Substitutions in a nanobody against a bacterial DNA methyltransferase

A surface that mixes aromatic rings with charged and polar groups poses two problems at once: a binder must cover the hydrophobic parts, and it must offer partners to the polar groups that it takes out of water. This site on a DNA (cytosine-5-)-methyltransferase from Betaproteobacteria was such a surface. All structures and binding changes described here were predicted by computation, and none was measured.

Target sequence: MTDAERLLWKRLRGCQVKGYKFRRQHPFNDFILDFVCLEAKLVIEIDGGQHNGSTQDVVRDQVLENAGFRVMRFWNNQVLNEIESVVESIWLELERLNPSPPQPSP

Starting nanobody: QLQLVESGGGLVQAGGSLRLSCTASGSDYTMGWFRQGPGKEREFVAYISWRNGSTYYADSVKGRFTISRDNAKNTLYLQMNSLKSEDTAVYYCAAMVFERVGSDRVWGKGTRVTVSS

Computed backbone of the complex, before any changes:
Amino acid sequence: MTDAERLLWKRLRGCQVKGYKFRRQHPFNDFILDFVCLEAKLVIEIDGGQHNGSTQDVVRDQVLENAGFRVMRFWNNQVLNEIESVVESIWLELERLNPSPPQPSP
Amino acid sequence: QLQLVESGGGLVQAGGSLRLSCTASGSDYTMGWFRQGPGKEREFVAYISWRNGSTYYADSVKGRFTISRDNAKNTLYLQMNSLKSEDTAVYYCAAMVFERVGSDRVWGKGTRVTVSS
Repeated sequence: MTDAERLLWKRLRGCQVKGYKFRRQHPFNDFILDFVCLEAKLVIEIDGGQHNGSTQDVVRDQVLENAGFRVMRFWNNQVLNEIESVVESIWLELERLNPSPPQPSP
Repeated sequence: QLQLVESGGGLVQAGGSLRLSCTASGSDYTMGWFRQGPGKEREFVAYISWRNGSTYYADSVKGRFTISRDNAKNTLYLQMNSLKSEDTAVYYCAAMVFERVGSDRVWGKGTRVTVSS
């Protein structure tokens, strides 16, 4: 696990973001997902930018989209340098995907 | 759709300077520059955060390259000073569009920079 993956996991684990459960290194078809929230169908991927924008990335994204998942990507440097912004972006995407979850009555 | 158009590449002598531009069709994206040298994989150069404008650089270019953004023109710049032969590459503008769609990376077509000794 890279330093960026380790740092982000510390912020996602334990349902810390809007109460959603994230899993790490989750198998999906022939792929391993960096992080996934199955309830929200949200995948988080950390990207080093070293890949040549391969056909495998396009195929994986299409498979995930066809299964109803949303994929968010962050560069390694974003996670390492701006972890608070990364977590906030994930929070906002969860809100967008699942707006207004049931609230307890006062 | 977000579209990225690079310009400003060319031939320059070692020690010289060059400024790359990338015009985006939208805003509110984290944007950056990557490069691919001959026979090498694409590597990170620099990015600027859309949230607060903070800038970050690869160690190989720190102190020589400066990334900036003109919000009014939706244009990303890379000022490259003290150029070296190892800076020869195709430079790509990139955006991380994680807030809109599942396919969240956008690349320009690249602009070639050749540094002659």

Residues are numbered sequentially along each chain, without an antibody numbering scheme. Each mutant was compared with the parent, the best design up to that point, and its substitutions were discarded unless it became the new parent.

Changing nanobody Met96 to Phe was predicted to impair binding. The methionine had rested against target Arg73, Phe74 and Trp75, whereas the mutant could not be placed reliably. A rigid ring may have been unable to follow a surface that the flexible methionine fitted.

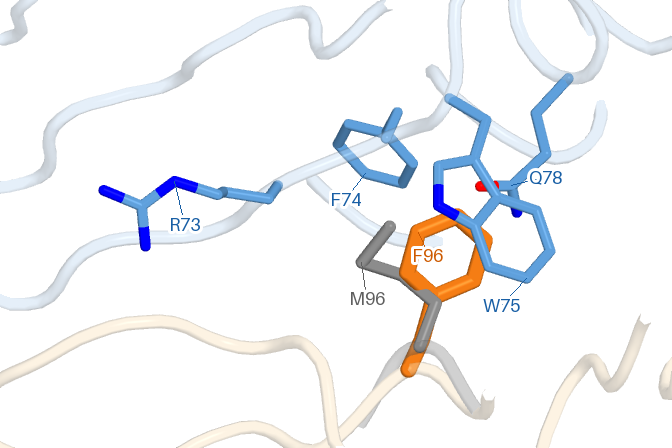
Met96 to Phe, overlaid on the parent's pose near target Arg73, Phe74, Trp75 and Gln78, with the old side chain gray, the new one orange and target residues blue. Dashes in these pictures mark polar contacts in a single prediction; the text counts only contacts that most of the models share.

Nanobody Tyr56 to Arg, together with Ser103 to Asp, was predicted to impair binding. Tyr56 had lain against target Asn81 and Glu82, while Ser103 had no lasting contact. Although arginine might seem a natural partner for Glu82, no dependable complex emerged. Loss of the ring's packing was a possible cause, but the two substitutions could not be judged separately.

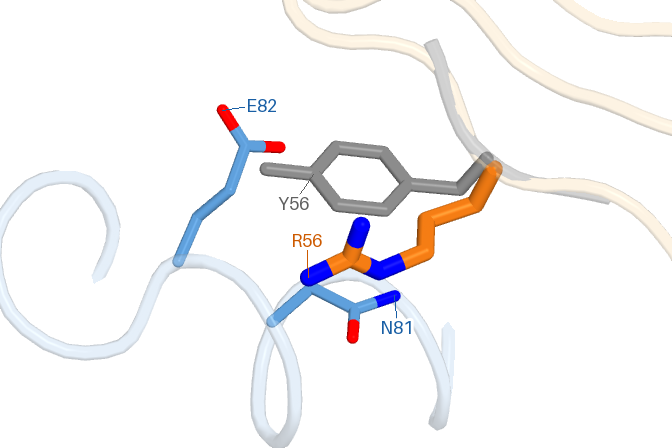
Tyr56 to Arg, overlaid on the parent's pose beside target Asn81 and Glu82.

The mutant combining Gly32 to Asn with Arg51 to Gln had impaired binding in the prediction. These nanobody residues had only grazed target Trp75 and Glu88, respectively. The mutant's placement was uncertain, and such faint contacts did not explain the loss.

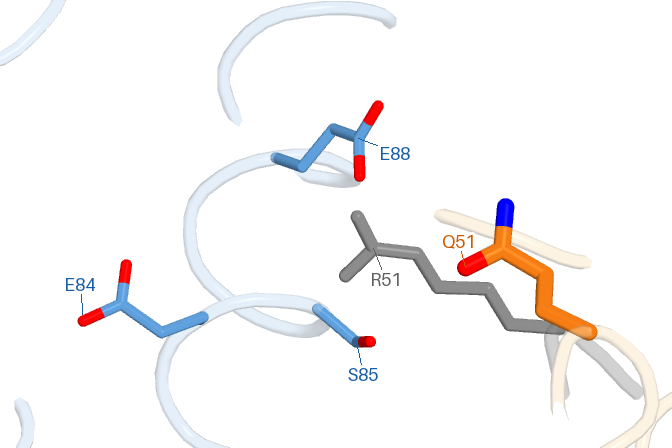
Arg51 to Gln, overlaid on the parent's pose near target Glu84, Ser85 and Glu88.

Nanobody Phe98 to Leu, paired with Arg105 to Thr, was predicted to improve binding, and this mutant became the parent. Phe98 had contacted target Met72 and Phe74, while leucine met Phe74 and Gln78. Arg105 had formed salt bridges with target Asp47 and Asp57, but also lay close to the positive charge of target Arg73. Threonine instead packed against target Trp75 and hydrogen-bonded to it.

Contacts appeared elsewhere too. Nanobody Arg42 gained a backbone hydrogen bond to target Gln50, nanobody Val101 reached target Glu93, and nanobody Gly102 bonded backbone to backbone with target Val71. Relief of charge repulsion and a resettled loop may have outweighed the lost salt bridges, though neither substitution was tested alone.

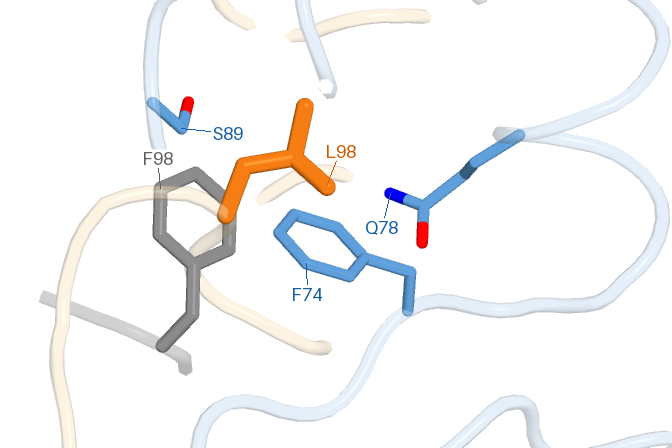
Phe98 to Leu, with the earlier nanobody overlaid on the new pose near target Phe74, Gln78 and Ser89.

Changing nanobody Gly32 to Arg impaired predicted binding. Glycine had just brushed target Trp75, and the mutant had no trustworthy placement. There may have been little room for a side chain here, which would also fit the earlier mutant containing asparagine.

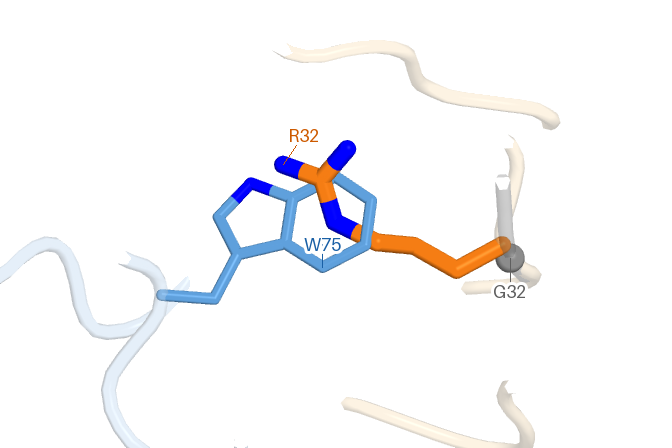
Gly32 to Arg, overlaid on the parent's pose beside target Trp75.

Nanobody Glu99 to Gly was predicted to improve binding and was carried forward. Glutamate had made only glancing contact with target Ser89, and glycine made similarly faint contact with Met72 and Ser89, so the contacts did not explain the gain. Removing a charge or allowing the loop more backbone conformations might have helped.

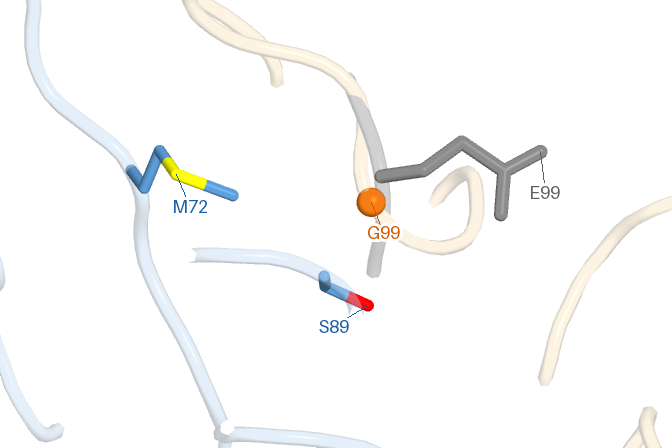
Glu99 to Gly near target Met72 and Ser89.

Combining nanobody Thr30 to Ile with Thr105 to Trp was predicted to impair binding severely. Both threonines had packed against target Trp75, with Thr105 also supplying a hydrogen bond. The mutant could not be positioned with confidence. Larger side chains may have crowded the target's ring, although the share of each substitution was unknown.

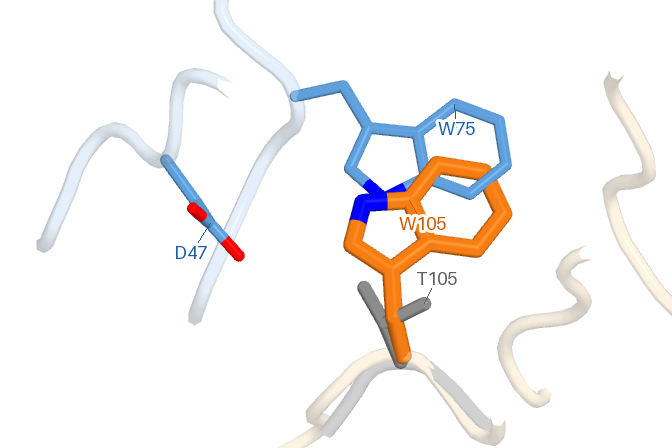
Thr105 to Trp, overlaid on the parent's pose near target Asp47 and Trp75.

With nanobody Tyr47 to Gln and Asp104 to Trp, predicted binding was greatly impaired. Tyr47 had spanned target Trp75, Asn77, Gln78 and Glu82, hydrogen-bonding to Glu82 and the backbone of Asn77. Asp104 had hydrogen-bonded to target His51. No reliable arrangement was found for the mutant. Glutamine can form hydrogen bonds but lacks tyrosine's broad ring, a plausible source of the loss, though the bulky tryptophan could also have contributed.

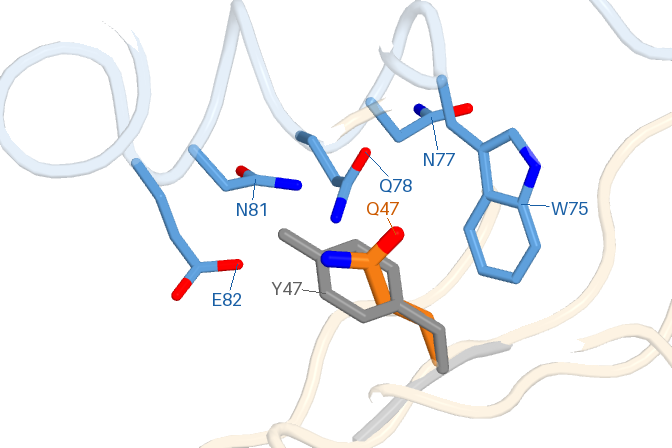
Tyr47 to Gln, overlaid on the parent's pose near target Trp75, Asn77, Gln78, Asn81 and Glu82.

The substitution of nanobody Thr30 to Ser was predicted to impair binding. Threonine had sat against target Trp75, whereas serine only skimmed Trp75 and Gln78. Because serine keeps the hydroxyl but lacks the methyl group, the result suggested that even this small piece of nonpolar packing mattered.

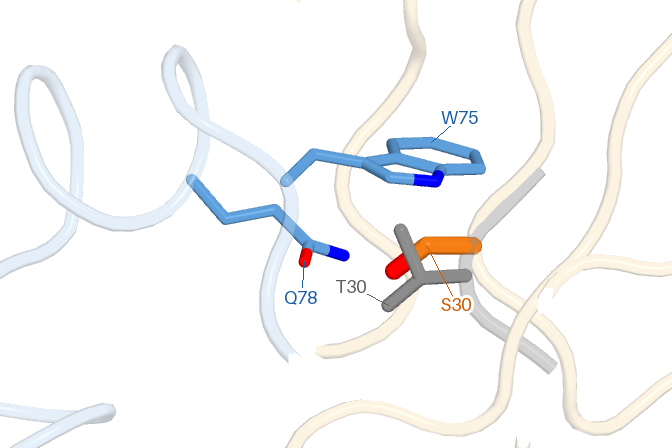
Thr30 to Ser beside target Trp75 and Gln78.

Nanobody Ser49 to Tyr and Met96 to Ser together impaired computed binding by a large margin. Ser49 had hydrogen-bonded to target Glu82, and Met96 had covered target Arg73, Phe74 and Trp75. The mutant's binding geometry was uncertain. Added bulk at a small polar contact, lost bulk at a packing contact, or both could have been responsible.

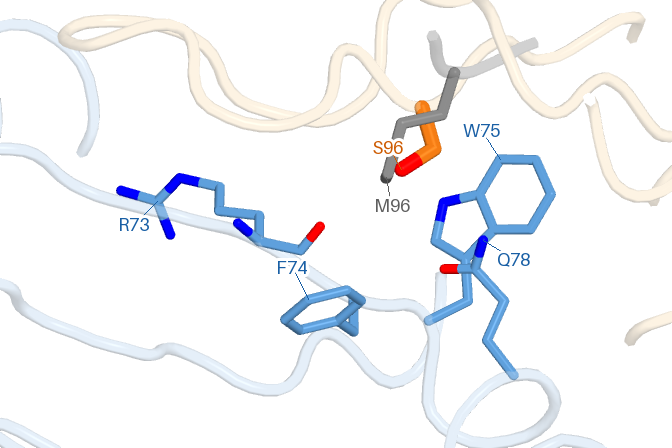
Met96 to Ser near target Arg73, Phe74, Trp75 and Gln78.

For nanobody Tyr47 to Leu with Gly102 to Arg, the prediction was strongly impaired binding. No convincing complex was obtained. Leucine's side chain could not supply tyrosine's hydrogen bonds to target Asn77 and Glu82, and arginine may have disturbed the close backbone approach of Gly102 to target Val71. As before, the effect of replacing Tyr47 was not isolated.

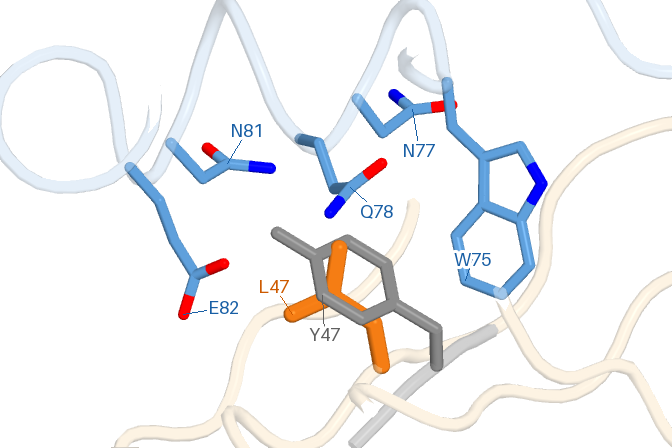
Tyr47 to Leu near target Trp75, Asn77, Gln78, Asn81 and Glu82.

Changing nanobody Asp104 to Ser was predicted to impair binding. Aspartate had hydrogen-bonded to target His51 despite lying near the like charges of target Asp47 and Asp61. Serine merely grazed target Arg73. New hydrogen bonds from nanobody Arg42 to target Asn52 and from nanobody Thr105 to target Asp47 did not compensate. The His51 bond may therefore have been worth more than the repulsion cost.

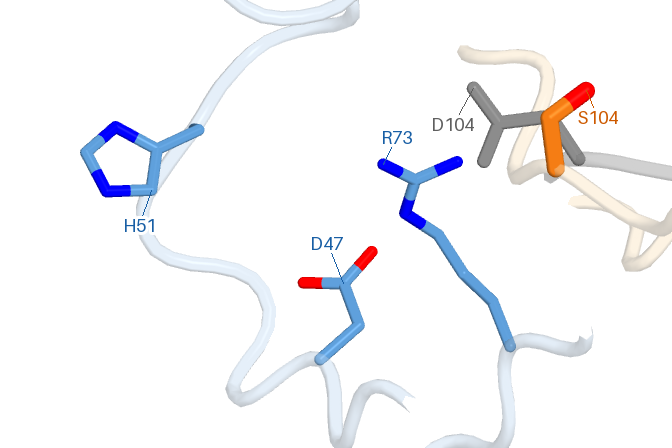
Asp104 to Ser near target Asp47, His51 and Arg73.

Nanobody Met31 to Phe, made alongside Val101 to Met, impaired modelled binding. Position 31 scarcely touched target Trp75 with either side chain. Valine had nestled against target Arg70, Met72 and Glu93, but methionine kept only a faint contact with Arg70. Nanobody Asp104 gained a salt bridge to target Arg73, while the backbone bond between nanobody Gly102 and target Val71 disappeared. This suggested a displaced loop, without establishing which substitution caused it.

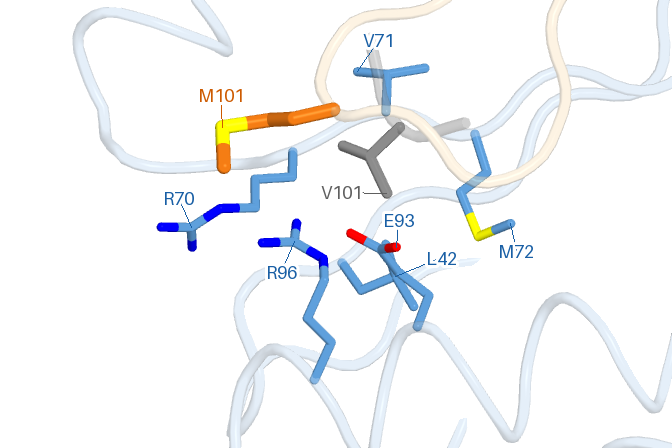
Val101 to Met near target Leu42, Arg70, Val71, Met72, Glu93 and Arg96.

The mutant carrying Leu98 to Phe and Ser103 to Ala was predicted to improve binding greatly and became the parent. By this stage nanobody Leu98 had no persistent target contact, whereas the restored phenylalanine lay against target Phe74, Gln78, Ser85 and Val86. Nanobody position 103 only brushed target Arg73 before and after, and nanobody Trp107 gained packing against target Asn52.

The ring's broader reach offered a likely explanation, although a contribution from alanine could not be excluded. Phenylalanine had been removed in an earlier favorable pair, so its value may have depended on the surrounding loop, or its loss may have been masked by the accompanying substitution.

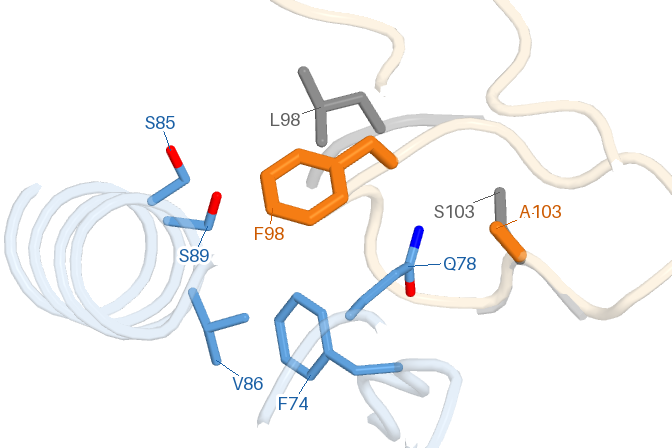
Leu98 to Phe and Ser103 to Ala, with target Phe74, Gln78, Ser85, Val86 and Ser89.

Nanobody Tyr56 to His with Met96 to Asp was predicted to impair binding sharply. Histidine retained contact with target Asn81 but lost Glu82. Aspartate stayed against target Trp75 and hydrogen-bonded to Gln78, but gave up Arg73 and Phe74. Both positions lost packing, and placing a charge beside an aromatic ring may have added the cost of stripping away its water.

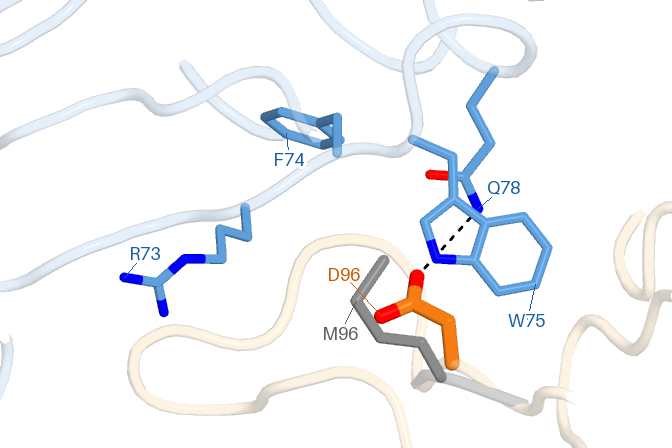
Met96 to Asp near target Arg73, Phe74, Trp75 and Gln78.

Pairing nanobody Arg51 to Thr with Phe98 to Ser greatly impaired predicted binding. Position 51 exchanged a hydrogen bond to target Ser85 for one to Glu82. Position 98 exchanged its packing across target Phe74, Gln78, Ser85 and Val86 for a hydrogen bond to Gln78. The new polar contacts apparently could not replace what the two larger side chains had provided.

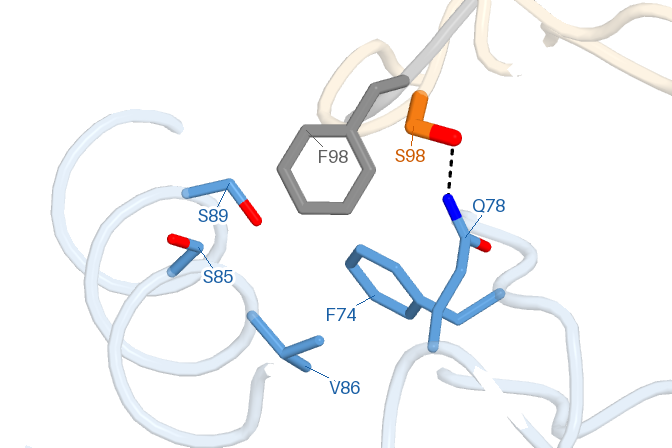
Phe98 to Ser near target Phe74, Gln78, Ser85, Val86 and Ser89.

On its own, nanobody Met96 to Ser was predicted to impair binding severely. Serine still met target Trp75 but no longer reached Arg73 or Phe74. This isolated the importance of methionine, and the mutants containing phenylalanine and aspartate were also consistent with a need for a long, flexible, nonpolar side chain.

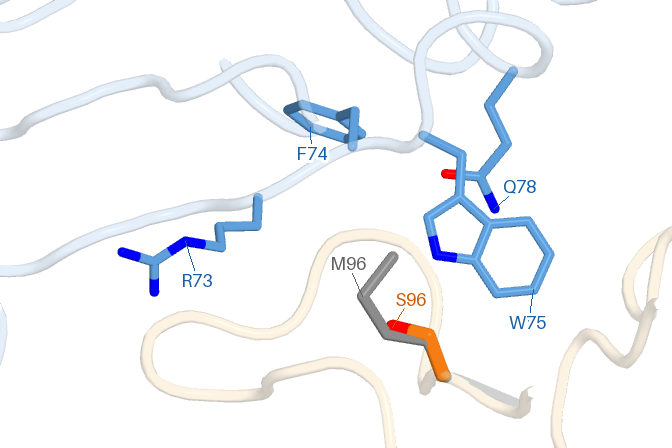
Met96 to Ser beside target Arg73, Phe74, Trp75 and Gln78.

The best design overall carried Glu99 to Gly, Ser103 to Ala and Arg105 to Thr, with position 98 back at its original phenylalanine. Its predicted binding was greatly improved over the start, and its interface was modelled with confidence.

Final nanobody: QLQLVESGGGLVQAGGSLRLSCTASGSDYTMGWFRQGPGKEREFVAYISWRNGSTYYADSVKGRFTISRDNAKNTLYLQMNSLKSEDTAVYYCAAMVFGRVGADTVWGKGTRVTVSS

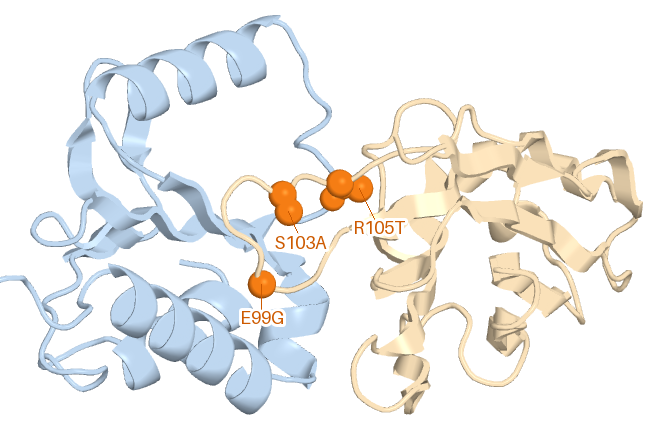
The final complex, with the target pale blue, the nanobody pale orange and side chains that differ from the start as orange spheres.

The predictions favored a binder that surrounded target Trp75, here using nanobody Thr30, Phe34, Tyr47, Ala94, Met96 and Thr105. Flexible methionine at 96 and the methyl group of threonine at 30 had the most direct support. Paired substitutions pointed to an aromatic ring at 98 against target Phe74 and Val86, a compact hydrogen-bonding residue at 105, and tyrosines at 47 and 56 with a small hydroxyl side chain at 49 around target Glu82.

In the nanobody's long binding loop, the favored arrangement had glycine at 99, valine at 101, glycine at 102 against the target backbone, alanine at 103, and aspartate at 104 reaching target His51. The predictions argued against adding bulk around target Trp75, putting sizeable side chains at nanobody position 32, or trading broad nonpolar packing for an isolated hydrogen bond.